# Substitutions in a nanobody against a cupin domain

A tryptophan on a β-strand, accompanied by phenylalanines, tyrosines and several glutamates, marked the site on the target, an (S)-ureidoglycine aminohydrolase cupin domain-containing protein. Nothing here was measured: the structures were predicted, and each outcome reflects a model's assessment of the interface.

Target sequence: MTKLIRLVPEGSKGLEPCAVVPAEALLPGSAQPVERGAIELSDGETTGGIWEATPYAESFDNYPFHEMAHVISGRVVITPAGGEAQSFGPGDTYLMEKGFTGTFEVTETLRKFYFVAA

Starting nanobody: QVQLQESGGGLVQAGGSLRLSCAASGRTISTYTMGWYRQAPGKEREFVATIIGDDITKYADSVKGRFTISRDNAKNTVYLQMNSLKPEDTAVYYCAAMKRSYPGGYILAAAYDYWGQGTQVTVSS

Modelled complex:
């Protein structure tokens, strides 16, 4: 293994179903998203890869990871509790810190590279 | 509070099969992401398999095609069917539960909230 990984938007082996948002986390009126992804790196404490979701909205309470994400396509609006909404689209990069509480709203089918540390 | 209890481990010859069970008590786990991990002596705990929702399953490359994870929500139980066992599968196998899953989180041991005590699987050559 060469320890160097080229990340591509479609994943090295394609995207597969990867998660189900629990009903209680969905905001009122939200659809259940179709979530697909690929894990390209995992070492027990960190993971990274690609994630894709169709439009939906959810709440987070005490998000358990530090996350860096780079938006490949689509759009997400992230609103900290008690703070101002920010919108992220293609080419934008964001950090969501461990402990984040707020909402996460995908307004156009979102695909992102991500790296998380627990 | 969720308590997880594994069973079904034991000694088996190479090429044999075992089915592990993980019975949950305290709460219904039908909506939880459930996983199996294993730890051989002197090694770190490693991911084996997970079931997300009813039918999304993921496997470590080393067991893909040989092991099958399933759940029976009526019995509040998760299973690991292990076929074509090899001596390198010898380990303590742990059941784990994640109350809320996140994309990519199922492979992180640190993300699992509840762990069983483990069951020993020994595969003789």
């Amino acid at each position: 293994m060469t320890k160097l990984i080229r990340l591509v938007p479609e994943g090295s082996k394609g995207l597969e179903p990867c998660a189900v948002v629990p009903a209680e986390a969905l905001l009122p009126g939200s659809a259940q998203p179709v979530e697909r992804g690929a894990i390209e790196l995992s070492d027990g404490e960190t993971t990274g890869g690609i994630w894709e979701a169709t439009p939906y909205a959810e709440s987070f309470d005490n998000y358990p990871f530090h996350e860096m994400a780079h938006v490949i396509s689509g759009r997400v609006v992230i609103t900290p509790a008690g703070g101002e909404a920010q919108s992220f689209g293609p080419g934008d990069t964001y950090l969501m810190e461990k402990g984040f509480t707020g909402t996460f709203e995908v307004t156009e089918t979102l695909r992102k590279f991500y790296f998380v540390a627990a | 509070q969720v308590q997880l209890q594994e069973s079904g481990g034991g000694l088996v010859q190479a090429g044999g099969s075992l089915r592990l069970s993980c019975a949950a008590s305290g709460r219904t786990i039908s909506t939880y992401t459930m996983g199996w991990y294993r730890q051989a002596p002197g090694k770190e705990r490693e991911f084996v398999a997970t079931i997300i929702g009813d039918d999304i399953t993921k496997y470590a490359d080393s067991v893909k095609g040989r092991f099958t994870i399933s759940r029976d929500n009526a019995k509040n139980t998760v299973y690991l069917q292990m076929n074509s066992l090899k001596p390198e599968d010898t380990a303590v196998y742990y059941c784990a539960a994640m109350k809320r899953s996140y994309p990519g989180g199922y492979i992180l041991a640190a993300a699992y909230d509840y762990w069983g005590q483990g069951t020993q699987v020994t595969v003789s050559s």

Numbering runs sequentially along each chain, without an antibody scheme. In the starting model, the binder's CDR2 lay along target residues 16–19, while CDR3 covered the aromatic residues and nearby strands. This design was the first lead.

1. The mutant carrying G104A and I107L, both in CDR3, was predicted to bind better than the starting design and became the current lead. Gly104 had only grazed the target, whereas Ala104 rested against target Tyr114 and made a backbone hydrogen bond to target Thr47. Leu107, like the isoleucine, met target Ile39 and Ser42. The added methyl group at 104 may have filled a small gap, but neither substitution was tested alone.

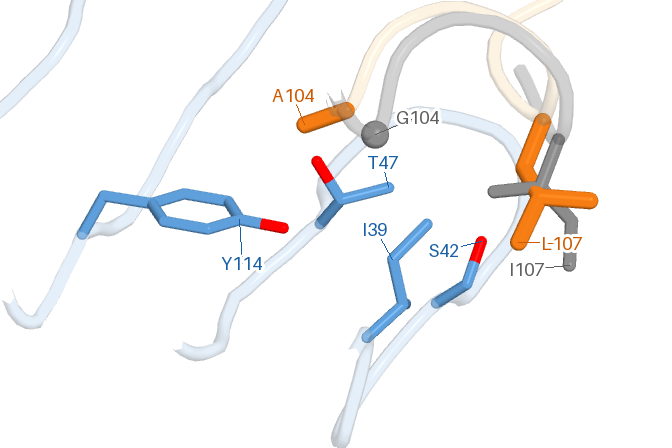
G104A and I107L with target Ile39, Ser42, Thr47 and Tyr114, showing old side chains in gray, new ones in orange and target residues in blue. Only one of the repeated predictions is pictured each time, with dashes for its possible hydrogen bonds; the text counts only contacts that most of the models share.

2. With Y102F and A104G, predicted binding was weaker than for the current lead. Tyr102 in CDR3 had nestled among target Phe60, Tyr63, Pro64 and Phe65, and phenylalanine lost the Phe60 contact. Restoring glycine gave up the hydrogen bond to target Thr47 and the packing against target Tyr114. Either change could have been responsible.

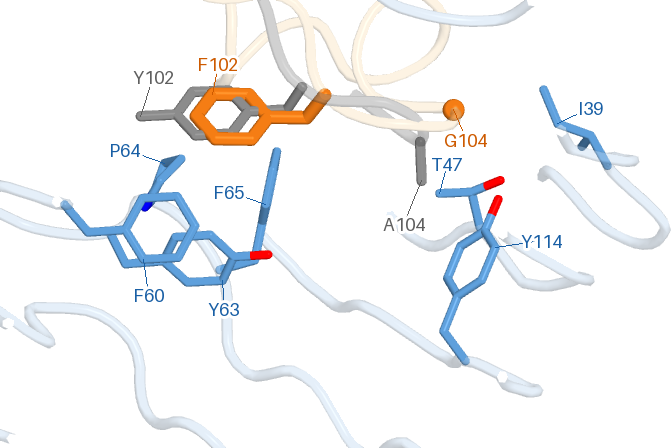
Y102F and A104G with target Thr47, Phe60, Tyr63, Phe65 and Tyr114.

3. The Y102A and P103W mutant underperformed in silico. Ala102 reached only Phe65 of the target's aromatic cluster. Pro103 had lain against target Ala19 and Trp51; tryptophan kept Trp51 and extended to target Glu67, Lys112 and Tyr114. The new ring apparently did not compensate for the one removed, and may have carried its own cost.

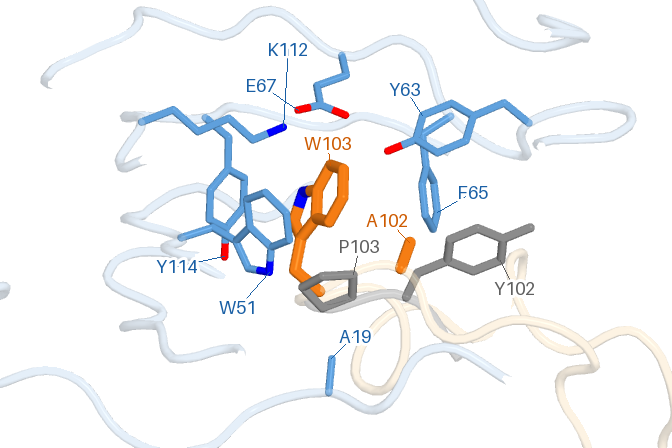
Y102A and P103W with target Trp51, Phe65, Glu67, Lys112 and Tyr114.

4. Together, I52M and P103D were predicted to weaken binding greatly. In CDR2, Met52 only brushed target Ala19, where isoleucine had packed. Asp103 exchanged proline's nonpolar contacts for a position near target Glu67. Repulsion between the carboxylates was a plausible cause, although its share could not be separated from that of Met52.

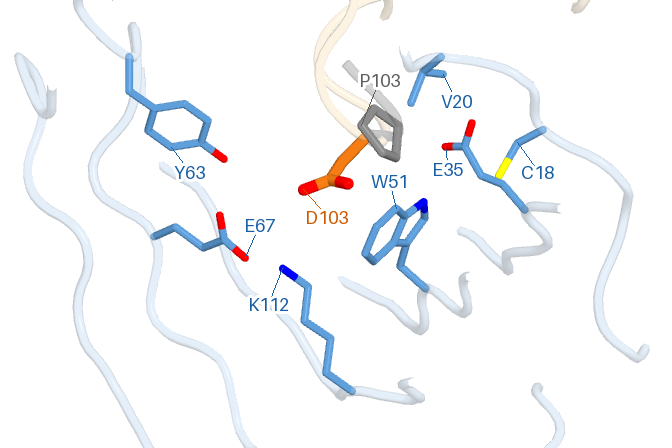
P103D with target Glu35, Trp51, Glu67 and Lys112.

5. The mutant with S101W and Y102L came out far behind in the prediction. Ser101 had skimmed target Ala19 and Val20, next to Tyr102 in the aromatic cluster. The model could not place this nanobody reliably, so crowding at 101 and loss of the ring at 102 remained conjectures.

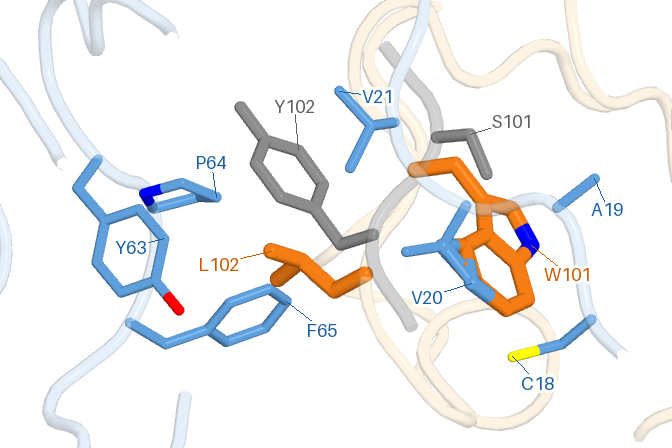
S101W and Y102L with target Ala19, Val20, Tyr63 and Phe65.

6. S101Q alone was predicted to weaken binding. Glutamine gained packing against target Val20, but hydrogen bonds disappeared between binder Arg100 and the backbone of target Ser59, and between binder Ala104 and target Thr47. The longer side chain may have nudged the rest of CDR3 out of position.

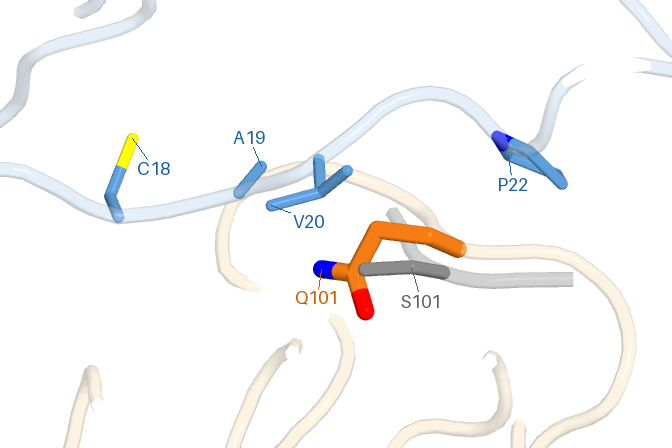
S101Q with target Cys18, Ala19, Val20 and Pro22.

7. Combining R100H with Y106Q gave a mutant predicted to bind worse. His100 made a hydrogen bond to target Glu58, replacing arginine's salt bridge and its packing against target Pro22 and Phe60. Gln106 traded the tyrosine's contact with target Ile39 for a hydrogen bond to the backbone of target Cys18. Binder Lys58 also lost its links to target Glu16 and Pro17, so the effects extended from CDR3 into CDR2.

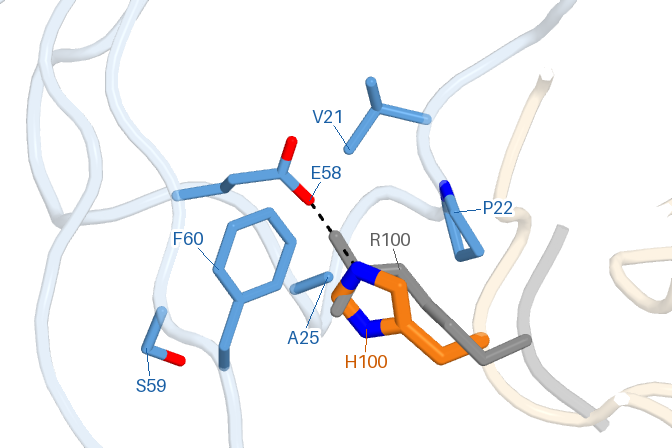
R100H with target Pro22, Glu58, Ser59 and Phe60.

8. For I52W with G53L, predicted binding was much weaker. Trp52 spread over target Cys18, Ala19 and Val20, while Leu53, like the glycine, hardly engaged. The nanobody shifted, losing hydrogen bonds to target Pro17 and Thr47 and the contact between binder Pro103 and target Ala19. Extra bulk in CDR2 seemed to buy local packing at the expense of overall fit.

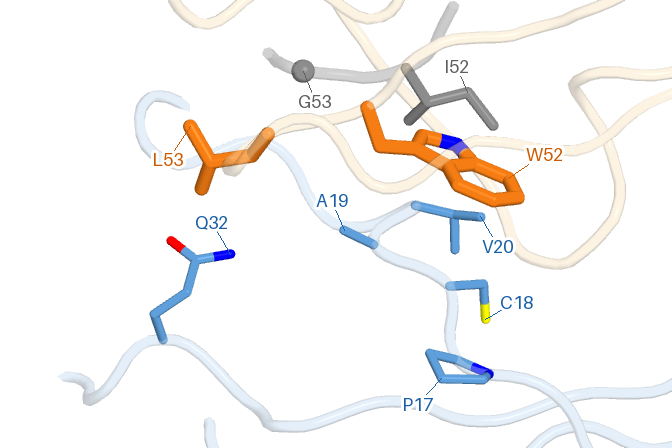
I52W and G53L with target Cys18, Ala19, Val20 and Gln32.

9. The R100I mutant outperformed the current lead in silico and replaced it, carrying G104A and I107L forward. Isoleucine lay only loosely near target Pro22, Ala25, Glu58 and Phe60, giving up arginine's salt bridge, hydrogen bond and packing. Binder Leu107 also left target Ser42. However, binder Ser101 gained a hydrogen bond to the backbone of target Val20, and binder Ile52 packed against that valine. The benefit was probably indirect, with other residues settling more closely onto the target loop.

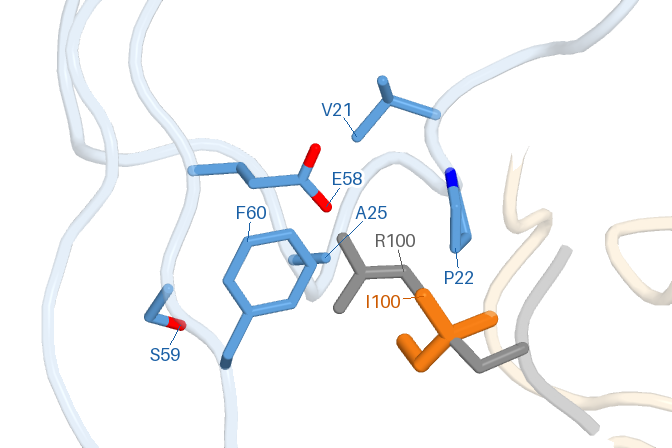
R100I with target Pro22, Ala25, Glu58 and Phe60.

10. Y102L left the nanobody far behind the new lead in the prediction. Leucine still met target Tyr63, Pro64 and Phe65 but missed Phe60. This single substitution suggested that hydrophobicity was insufficient here without the reach or shape of tyrosine.

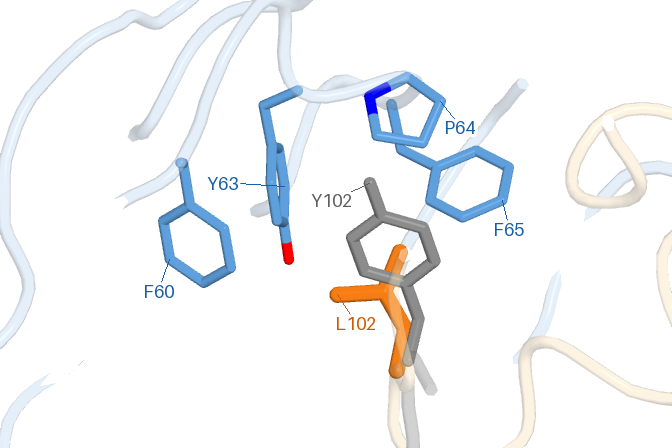
Y102L with target Phe60, Tyr63, Pro64 and Phe65.

11. K58F, in CDR2, was predicted to weaken binding sharply. The lysine had donated a hydrogen bond to the backbone of target Pro17, next to acidic Glu16. Phenylalanine offers neither a donor nor a positive charge, which might explain why no dependable arrangement of the complex emerged.

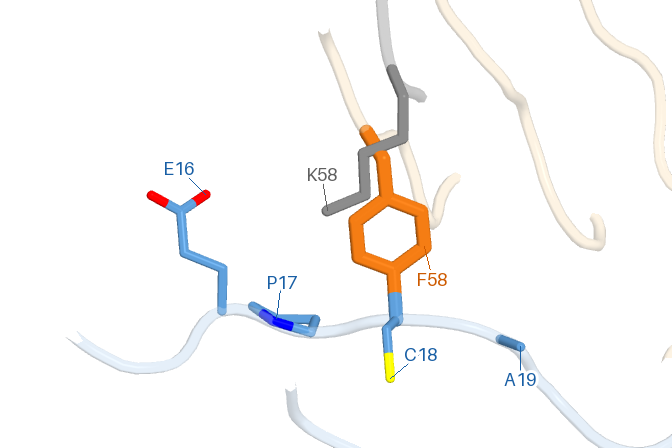
K58F with target Glu16, Pro17, Cys18 and Ala19.

12. The I52Y and A104I mutant was predicted to bind far worse. Ile52 had by now covered target Cys18, Ala19 and Val20, and Ala104 had touched target Tyr114. Both replacements were larger and may have overfilled these spaces, but the mutant's placement was too uncertain to show it.

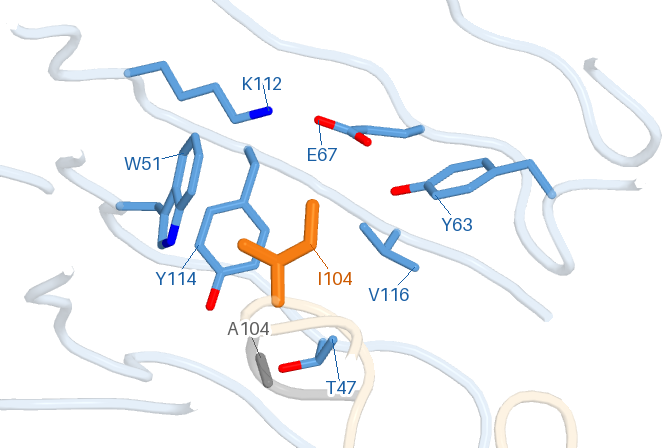
A104I with target Thr47, Trp51, Tyr114 and Val116.

13. With P103Q, predicted binding fell steeply. Glutamine stayed against target Trp51 and added a hydrogen bond to target Lys112, but lost target Ala19. The bond from binder Ser101 to target Val20 vanished too. Proline's compact ring restricts the backbone and may have held CDR3 in a shape that suited the site.

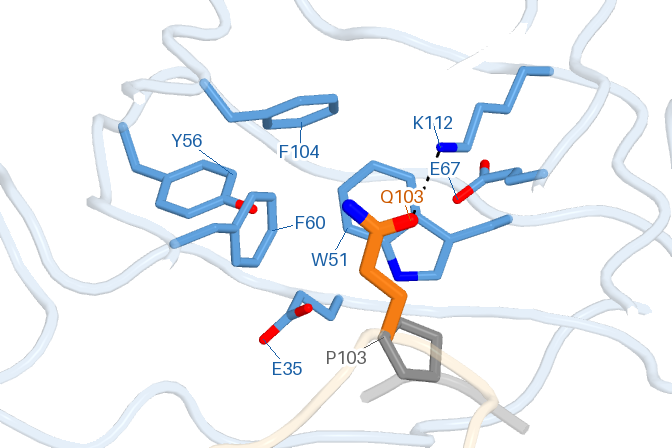
P103Q with target Glu35, Trp51, Glu67 and Lys112.

14. Tested alone, Y102F underperformed by a wide margin in silico. The ring retained target Tyr63 and Phe65 but exchanged Phe60 and Pro64 for Val116. Binder Pro103 and Ala104 lost their packing against target Ala19 and Tyr114, respectively. The hydroxyl group may have helped seat the ring, although the contacts revealed no hydrogen bond for it.

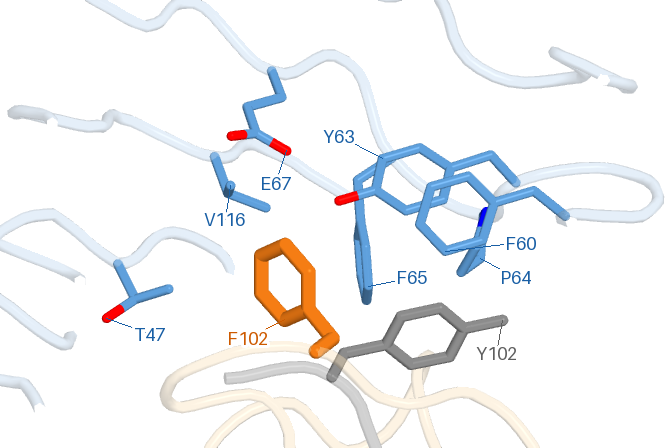
Y102F with target Phe60, Tyr63, Pro64, Phe65 and Val116.

15. Pairing G53S with Y102F gave much weaker predicted binding. Ser53 merely grazed target Val20, as glycine had. Phe102 again left target Phe60 and Pro64 for Val116, and the previous mutant suggested that this substitution was enough to account for the result.

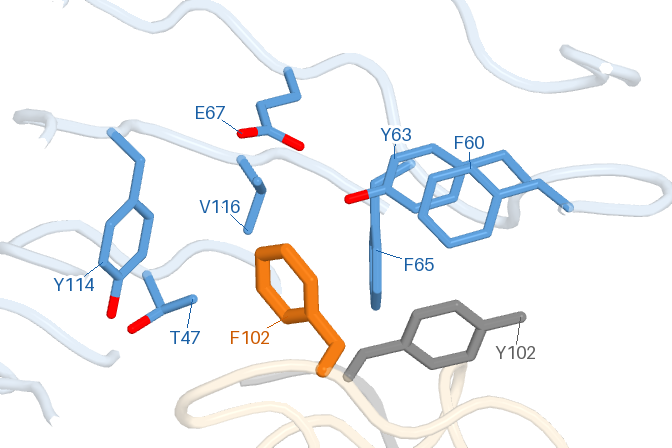
Y102F with target Phe60, Tyr63, Phe65, Tyr114 and Val116.

16. The L108D mutant came out far behind in the prediction. Leu108 in CDR3 had fitted between target residues Gly44–Thr47 and Phe65. No reliable complex was obtained with aspartate, whose charge would presumably be costly to bury beside a phenyl ring and near target Glu45.

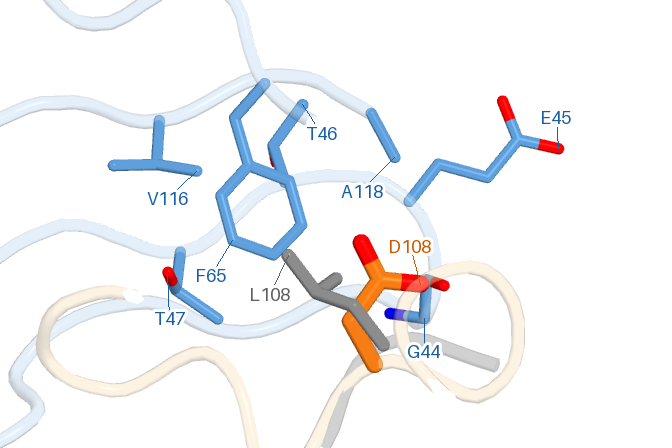
L108D, laid onto the earlier design's pose, with target Gly44, Glu45, Thr46, Thr47 and Phe65.

17. I52A together with L108N was predicted to weaken binding severely. Alanine shortened the side chain that had covered target Cys18–Val20, and asparagine put a polar amide where leucine had met target Phe65. The model found no convincing placement. Lost hydrophobic packing was a likely reason, at either position or both.

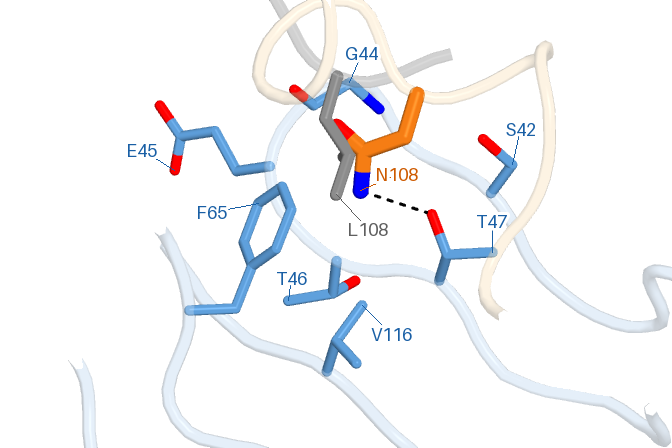
L108N with target Gly44, Glu45, Thr46, Thr47 and Phe65.

18. The mutant bearing L107K and L108R was predicted to bind far worse, and its position on the target was unresolved. The leucines had covered target Ile39 and the surface between Gly44–Thr47 and Phe65. Positive charges might have seemed suitable near target Glu45, but the result fitted a need for nonpolar packing, without isolating either substitution.

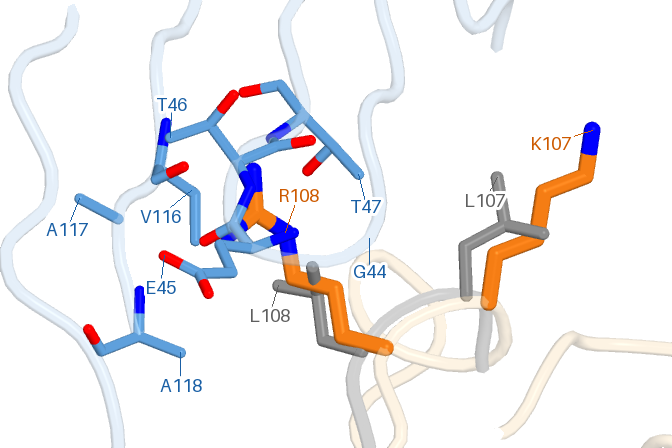
L107K and L108R, laid onto the earlier design's pose, with target Gly44, Glu45, Thr46 and Thr47.

The best design was mutant 9, which carried R100I, G104A and I107L. It was predicted to bind far better than the starting nanobody, and its interface was modelled with confidence.

Final nanobody: QVQLQESGGGLVQAGGSLRLSCAASGRTISTYTMGWYRQAPGKEREFVATIIGDDITKYADSVKGRFTISRDNAKNTVYLQMNSLKPEDTAVYYCAAMKISYPAGYLLAAAYDYWGQGTQVTVSS

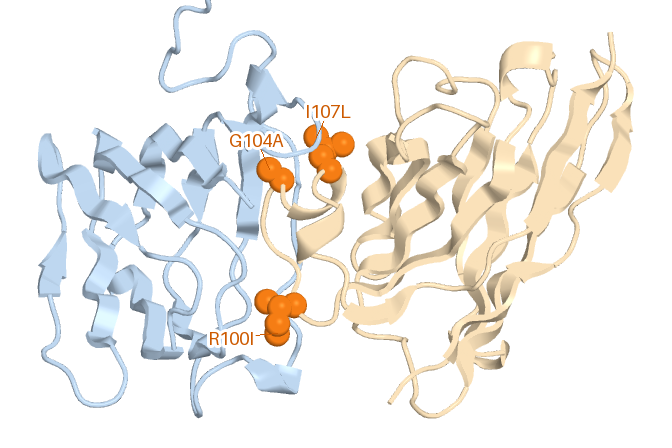
The whole final complex, with the target in pale blue, the binder in pale orange and side chains that differ from the start as orange spheres.

Against this target, the predictions favored a closely fitted, largely nonpolar CDR3. Its core was Tyr102 among target Phe60, Tyr63, Pro64 and Phe65, Pro103 against target Ala19 and Trp51, and Leu108 between target Gly44–Thr47 and Phe65. Around these, a small Ala104 met target Tyr114, while Tyr106 and Leu107 covered target Ile39. Isoleucine was preferred to arginine at binder position 100, despite the lost salt bridge. Along target residues 17–20, the favored binder combined a medium-sized hydrophobe, Ile52, with hydrogen bonds from Lys58 and Ser101 to the target backbone.

The predictions argued against replacing binder Tyr102, even with phenylalanine, against polar or charged residues at 103 and 108, and against phenylalanine at 58. Mutants with added bulk at 52, 53 or 101, or with isoleucine at 104, also fell behind, though mostly in combination with other substitutions. New contacts tended not to pay when they came with losses elsewhere in the interface.